Reading mutations in a minibinder against a bacterial ABM domain protein

A phenylalanine on the target's last helix offered a hydrophobic foothold in a site bordered by acidic side chains. The target was a bacterial ABM domain-containing protein, and its partner was a helical minibinder of 94 residues. Every structure and binding outcome described here was computed, and none was measured.

Target sequence: MSAAFPGQDRAKHMGELKRGDERWEVYIEMQPDAEGSGAAMPGAPTGRGGPVRGRLHFVSGERHRTTSWIFLEWSEREIQDRFGEFSAVELWHFVEALDG

Starting binder sequence: SERERYERAREIYEEAVEILREAGLPEEDIDRILDAVVEEGNLFEALRILRERGGSLAQLRAFWALFSPEYREGREEFRRLLREVRDEFREARR

A model of the two together, with the target as the first chain:
Amino acid sequence: MSAAFPGQDRAKHMGELKRGDERWEVYIEMQPDAEGSGAAMPGAPTGRGGPVRGRLHFVSGERHRTTSWIFLEWSEREIQDRFGEFSAVELWHFVEALDG
Amino acid sequence: SERERYERAREIYEEAVEILREAGLPEEDIDRILDAVVEEGNLFEALRILRERGGSLAQLRAFWALFSPEYREGREEFRRLLREVRDEFREARR
């Protein structure tokens, strides 16, 4: 299967949003946060790891919508946990507010 | 009516300021975040800045919840009204 969007190799498929005939696949793209945003984050660990940033990708056929880097945590696991706190209604509101 | 839409935009703006102040953000950061909503037309950039400056994910979700219904219904008109409210709010602050 070809990549649905640039950066898909750094993204994890989290599930899908479906209502009627409308279907959006949901991905979280994650990467090390190169800039020093971590200084403002609670719970900054000492050591060699820096914070990780994440953004959502929504894909429906040829349509692709992307948030800004709204996740900033100390691990990919934590980003996935924070994503899990969002309801389907909240994610639909993101889709509805994005262009693409 | 336009008066009702303006008053709604004002309520949302004032509540947004309170969320950002409760997050402990200095006025400079609050101004940056609200400018992203109003001038850039980019609610998601505002969310990114909020998270970057130490706002919790819960505060980010509350901030989003204020704007998303109106943003979904009429993004450009809502943003114009917010710009007027912002300008009034900042004028009163002087």

That phenylalanine, target F94, lay against binder F44 on helix 3 and W64 on helix 4. Around them, binder R51, R61, R72 and R75 formed salt bridges with target E73, E90, E96 and D99, respectively. Each candidate was made from and compared with the best design so far, called the parent.

When R72Q was made, predicted recognition of the target deteriorated. The arginine on helix 4 had rested against target H93 and E96, pairing with the latter's negative charge. Glutamine cannot form that salt bridge, and the candidate had no reliable pose to show any compensating contact.

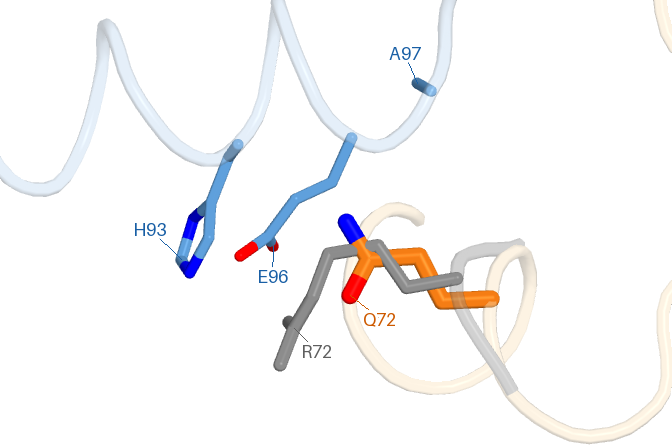
R72Q near target H93, E96 and A97, with the old side chain gray, the new one orange and the target's residues blue. In every panel, a dashed line is a polar contact in that particular model; the discussion ignores those that don't recur across predictions.

For F44A, the predicted outcome was a large loss of affinity. The ring had touched target T67, F94, A97 and L98, while its backbone hydrogen-bonded to target S68. The alanine variant could not be placed confidently, perhaps because a methyl group offers little packing and no polar contact in exchange.

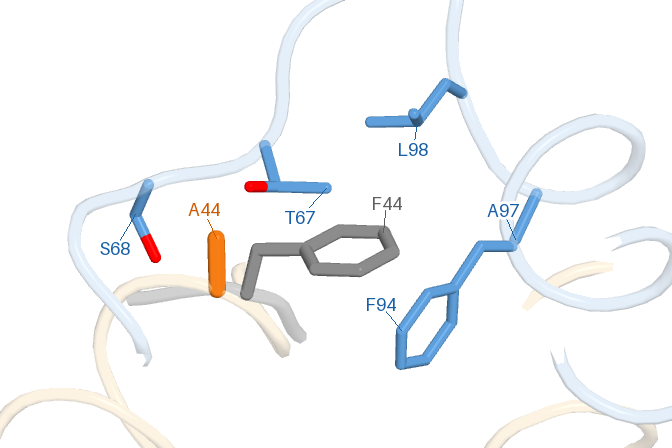
F44A overlaid on the parent's pose, beside target T67, F94, A97 and L98.

The thing to know about F44L with R48E was that it greatly weakened the modelled interaction. No dependable pose emerged. Besides losing the ring, helix 3 reversed its charge where R48 had leaned on target S68 and W69. An acid may suit this acidic site poorly, but either mutation could have been responsible.

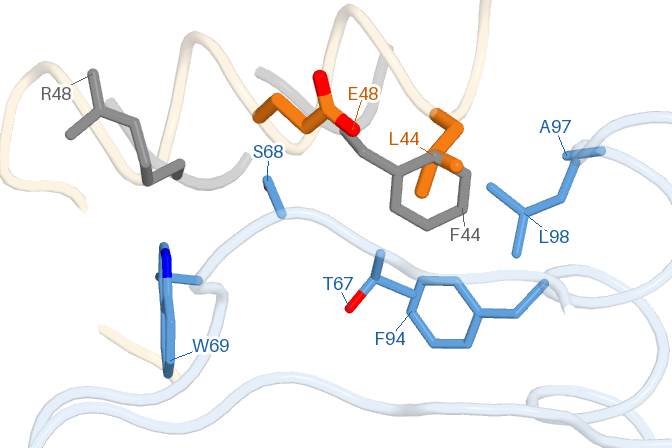
F44L and R48E with target S68, W69 and F94.

Carrying F44E and A92E, the binder was predicted to bind far less readily. Its placement became uncertain. Binder A92, on helix 5, had made no lasting target contact, so the likelier cause was the cost of burying a charge beside target F94 and L98.

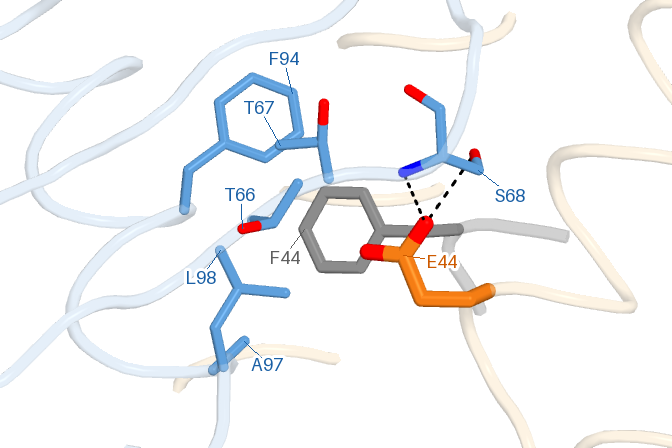
F44E near target T67, F94 and L98.

Once A23L and F44Q were introduced, the design became a much weaker binder in the prediction. Binder A23, on helix 1, had no steady partner on the target. Glutamine at 44 may have been too long and flexible a polar group for the ring's place, though this paired change left no trustworthy pose to check.

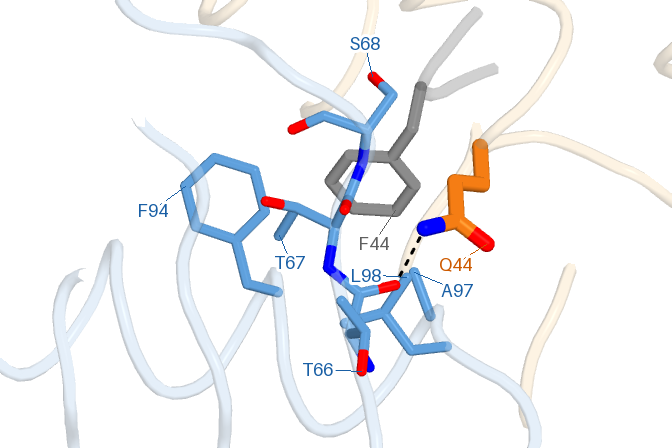
F44Q near target T67, S68 and F94.

When L60V and R72N were made, predicted recognition continued about unaltered, and the parent was retained. On helix 4, valine gave up a glancing contact with target I70. Asparagine lost the salt bridge but hydrogen-bonded to the backbone of target H93 and packed against E96 and A97. Elsewhere, binder L57 reached target F71, and binder R61 added packing and a salt bridge with target E85. These gains plausibly offset the loss.

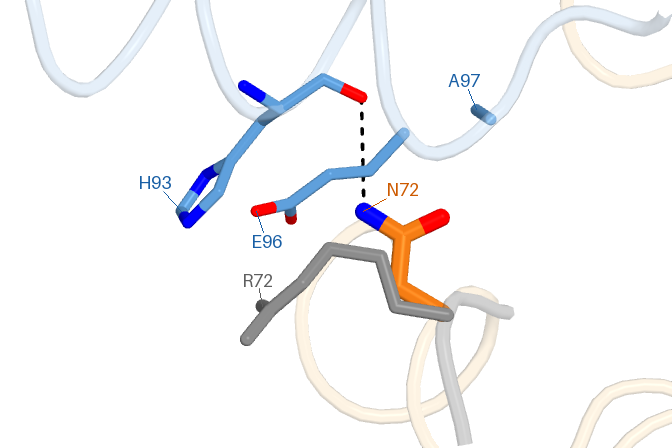
R72N beside target H93, E96 and A97.

For E45Y with W64D, the computed outcome was a steep fall in affinity. Binder E45, on helix 3, had only brushed target S68, whereas W64 had covered target H93, F94 and A97. A short, charged aspartate on that largely nonpolar surface was the stronger suspect, but no convincing complex was available to confirm it.

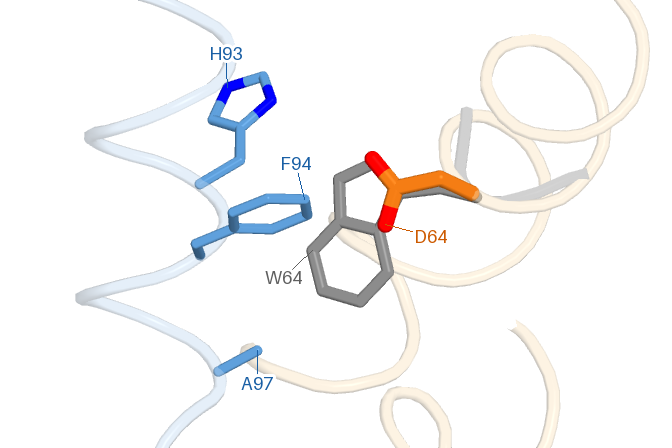
W64D overlaid on the parent's pose, beside target H93, F94 and A97.

R61L sharply weakened the predicted interaction. This helix 4 arginine had hydrogen-bonded to the backbone of target E85, lain against F86 and paired with E90. Leucine can supply packing but neither polar interaction, which probably explains why the binder found no settled position.

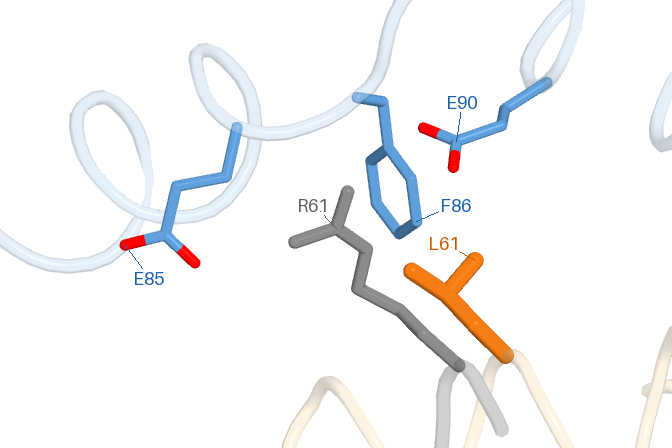
R61L with target E85, F86 and E90.

With L47K and L57A, the binder was expected to engage the target far less readily. L47 on helix 3 had grazed target I70, and L57 on helix 4 had packed against target R82 and F86. A charge near nonpolar surface and a shortened side chain could each have hurt, and the uncertain pose did not distinguish them.

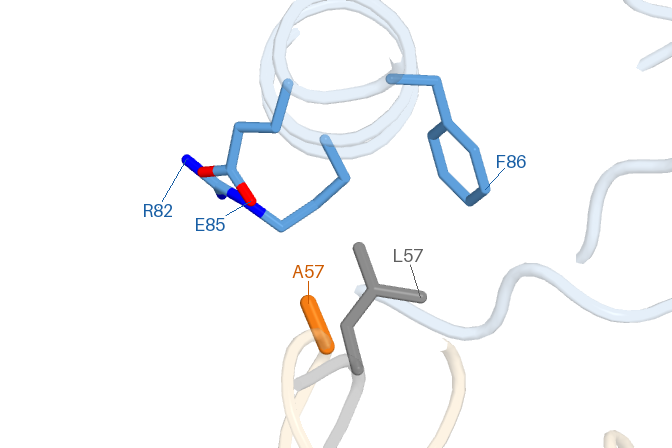
L57A overlaid on the parent's pose, beside target R82, E85 and F86.

Once R72T was introduced, the design became a weaker predicted binder. No reliable pose remained. Like glutamine, threonine removed the charge that had paired with target E96, apparently without the compensation seen in the asparagine candidate.

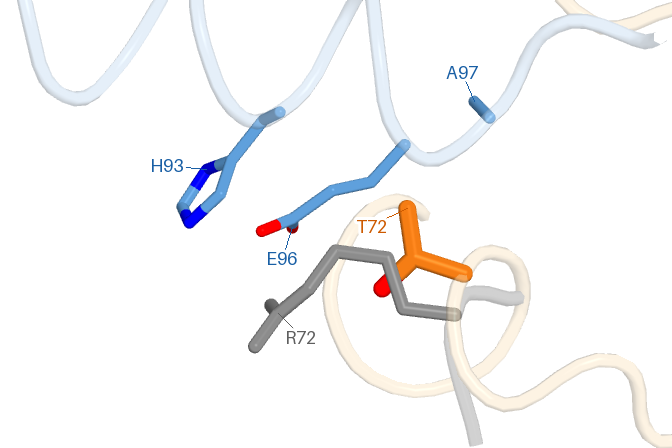
R72T near target H93, E96 and A97.

When Y71R and R75E were made, modelled recognition deteriorated severely. Y71 on helix 4 had lightly touched target A97, while R75 on helix 5 had bonded to that residue's backbone and paired with target D99. Repulsion between the new glutamate and D99 was a reasonable explanation, although the complex was poorly defined and neither mutation was tried alone.

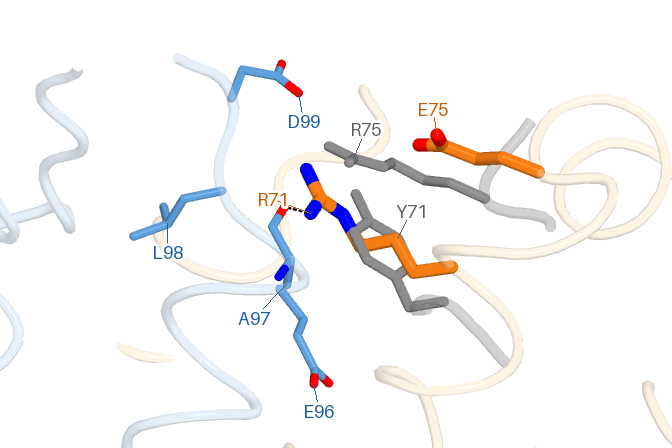
Y71R and R75E with target E96, A97, L98 and D99.

For L57Q with W64M, the predicted outcome was a gain of affinity. Glutamine kept leucine's packing against target R82 and F86 and added a hydrogen bond to the R82 backbone. Methionine, hydrophobic but more flexible than tryptophan, held target H93 and F94 while releasing A97. Binder L60 now met target F86, and binder S68 packed against and hydrogen-bonded to target H93, though binder R75 lost its bond to the target A97 backbone. Helix 4 may have seated better, but the credit belonged to the pair. This candidate became the parent.

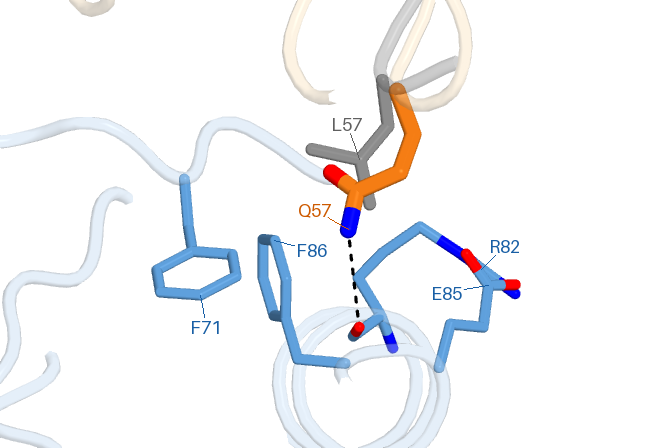
L57Q with target F71, R82, E85 and F86.

The thing to know about F44I with S68N was that it greatly weakened the computed interaction. Isoleucine replaced the ring beside target F94 with a smaller, purely nonpolar group, and asparagine replaced the helix 4 serine that bonded to target H93. Without a credible pose, their effects could not be separated.

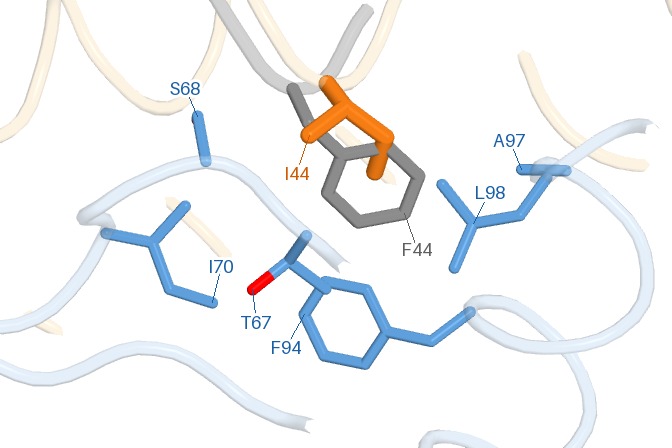
F44I near target T67, S68, I70 and F94.

Carrying F44T, the binder was predicted to bind far more readily. Threonine still packed against target T67 and F94, let go of A97 and L98, and hydrogen-bonded to the backbone of target S68. Binder E45 gained backbone and side-chain hydrogen bonds to that same serine, and binder L47 reached target F94. Binder Q57 lost contact with target F86, as did binder M64 with target H93.

Threonine combines a methyl group with a hydroxyl on a short side chain. It may have let helix 3 settle against the target loop while offering both packing and hydrogen bonding, a compact combination that the other replacements lacked. Most of those, however, had been tried on the earlier parent or alongside another mutation. F44T was carried forward.

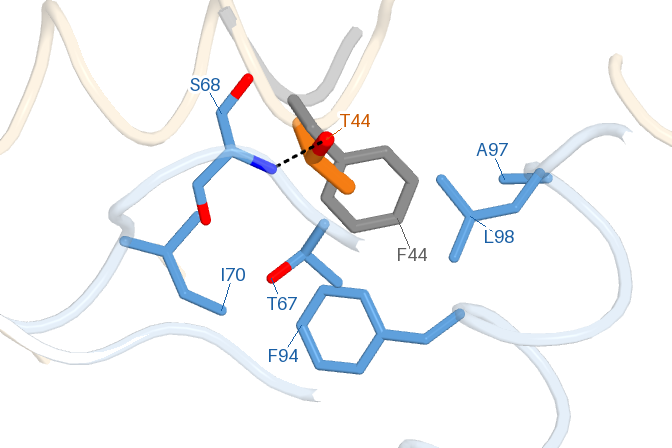
F44T near target T67, S68, I70 and F94.

Once N42T and E45N were introduced, the design became a far weaker binder in the model. Binder N42, in the loop before helix 3, had only skimmed target S68, but E45 had been hydrogen-bonded to it. The shorter asparagine might have fallen out of reach, or N42T might have disturbed the start of the helix. The pose was too uncertain to decide.

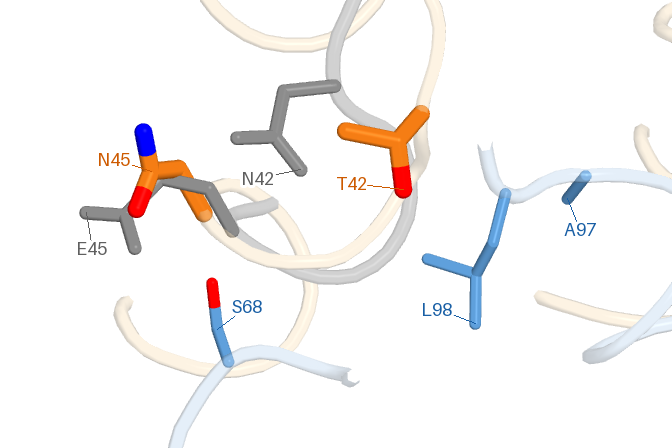
N42T and E45N overlaid on the parent's pose, beside target S68, A97 and L98.

When R61H and R72K were made, predicted recognition deteriorated sharply. Histidine still touched target F86 and hydrogen-bonded to E90, but the E90 salt bridge and the contacts with E85 were gone. Lysine lay against target E96 without forming a salt bridge. The pose shifted, and binder R75 lost its links to target D99 and the E96 backbone. Together, these seemingly conservative changes suggested that arginine's reach and broad hydrogen-bonding head mattered at one or both positions.

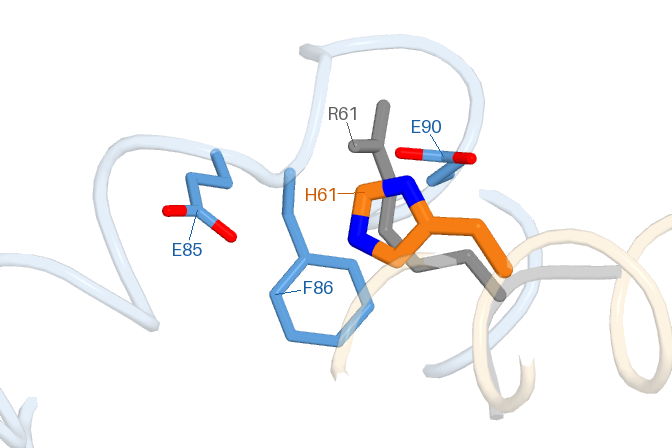
R61H with target E85, F86 and E90.

The best design overall carried F44T, L57Q and W64M. Its interface was confidently modelled, and its predicted binding ranked far above that of the start.

Final binder sequence: SERERYERAREIYEEAVEILREAGLPEEDIDRILDAVVEEGNLTEALRILRERGGSQAQLRAFMALFSPEYREGREEFRRLLREVRDEFREARR

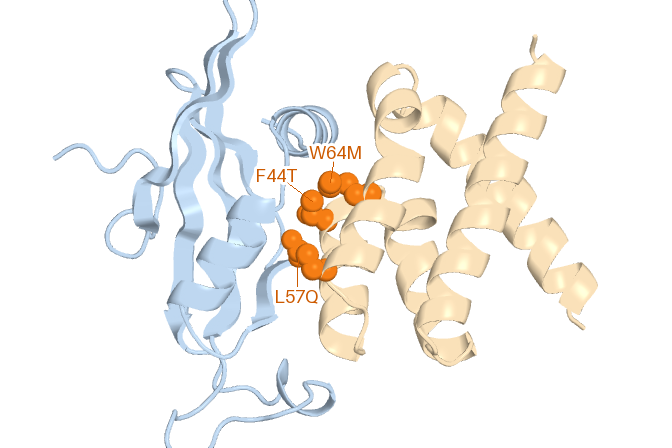
The whole final complex, with the target pale blue, the binder pale orange and the F44T, L57Q and W64M side chains as orange spheres.

Against this target, the predictions favored a nonpolar center edged with hydrogen bonds and salt bridges. On helix 3, they favored a small, hydroxyl-bearing threonine at 44 against target T67, S68 and F94, supported by binder E45 at target S68 and binder R48 along target W69. Hydrophobic binder L47, L60 and M64 together covered target F86 and F94, while glutamine at 57, tested only with M64, bonded to the backbone of target R82.

Around the edge, the favored design kept arginines at 51, 61, 72 and 75 facing target E73, E90, E96 and D99. The evidence was strongest at 61, whereas 72 tolerated asparagine in one pairing and 51 was never varied. The predictions argued against alanine at 44, leucine at 61, and glutamine or threonine at 72. Less directly, since these came from paired mutations, they also argued against placing charges in the nonpolar center or acids opposite the target's acidic rim.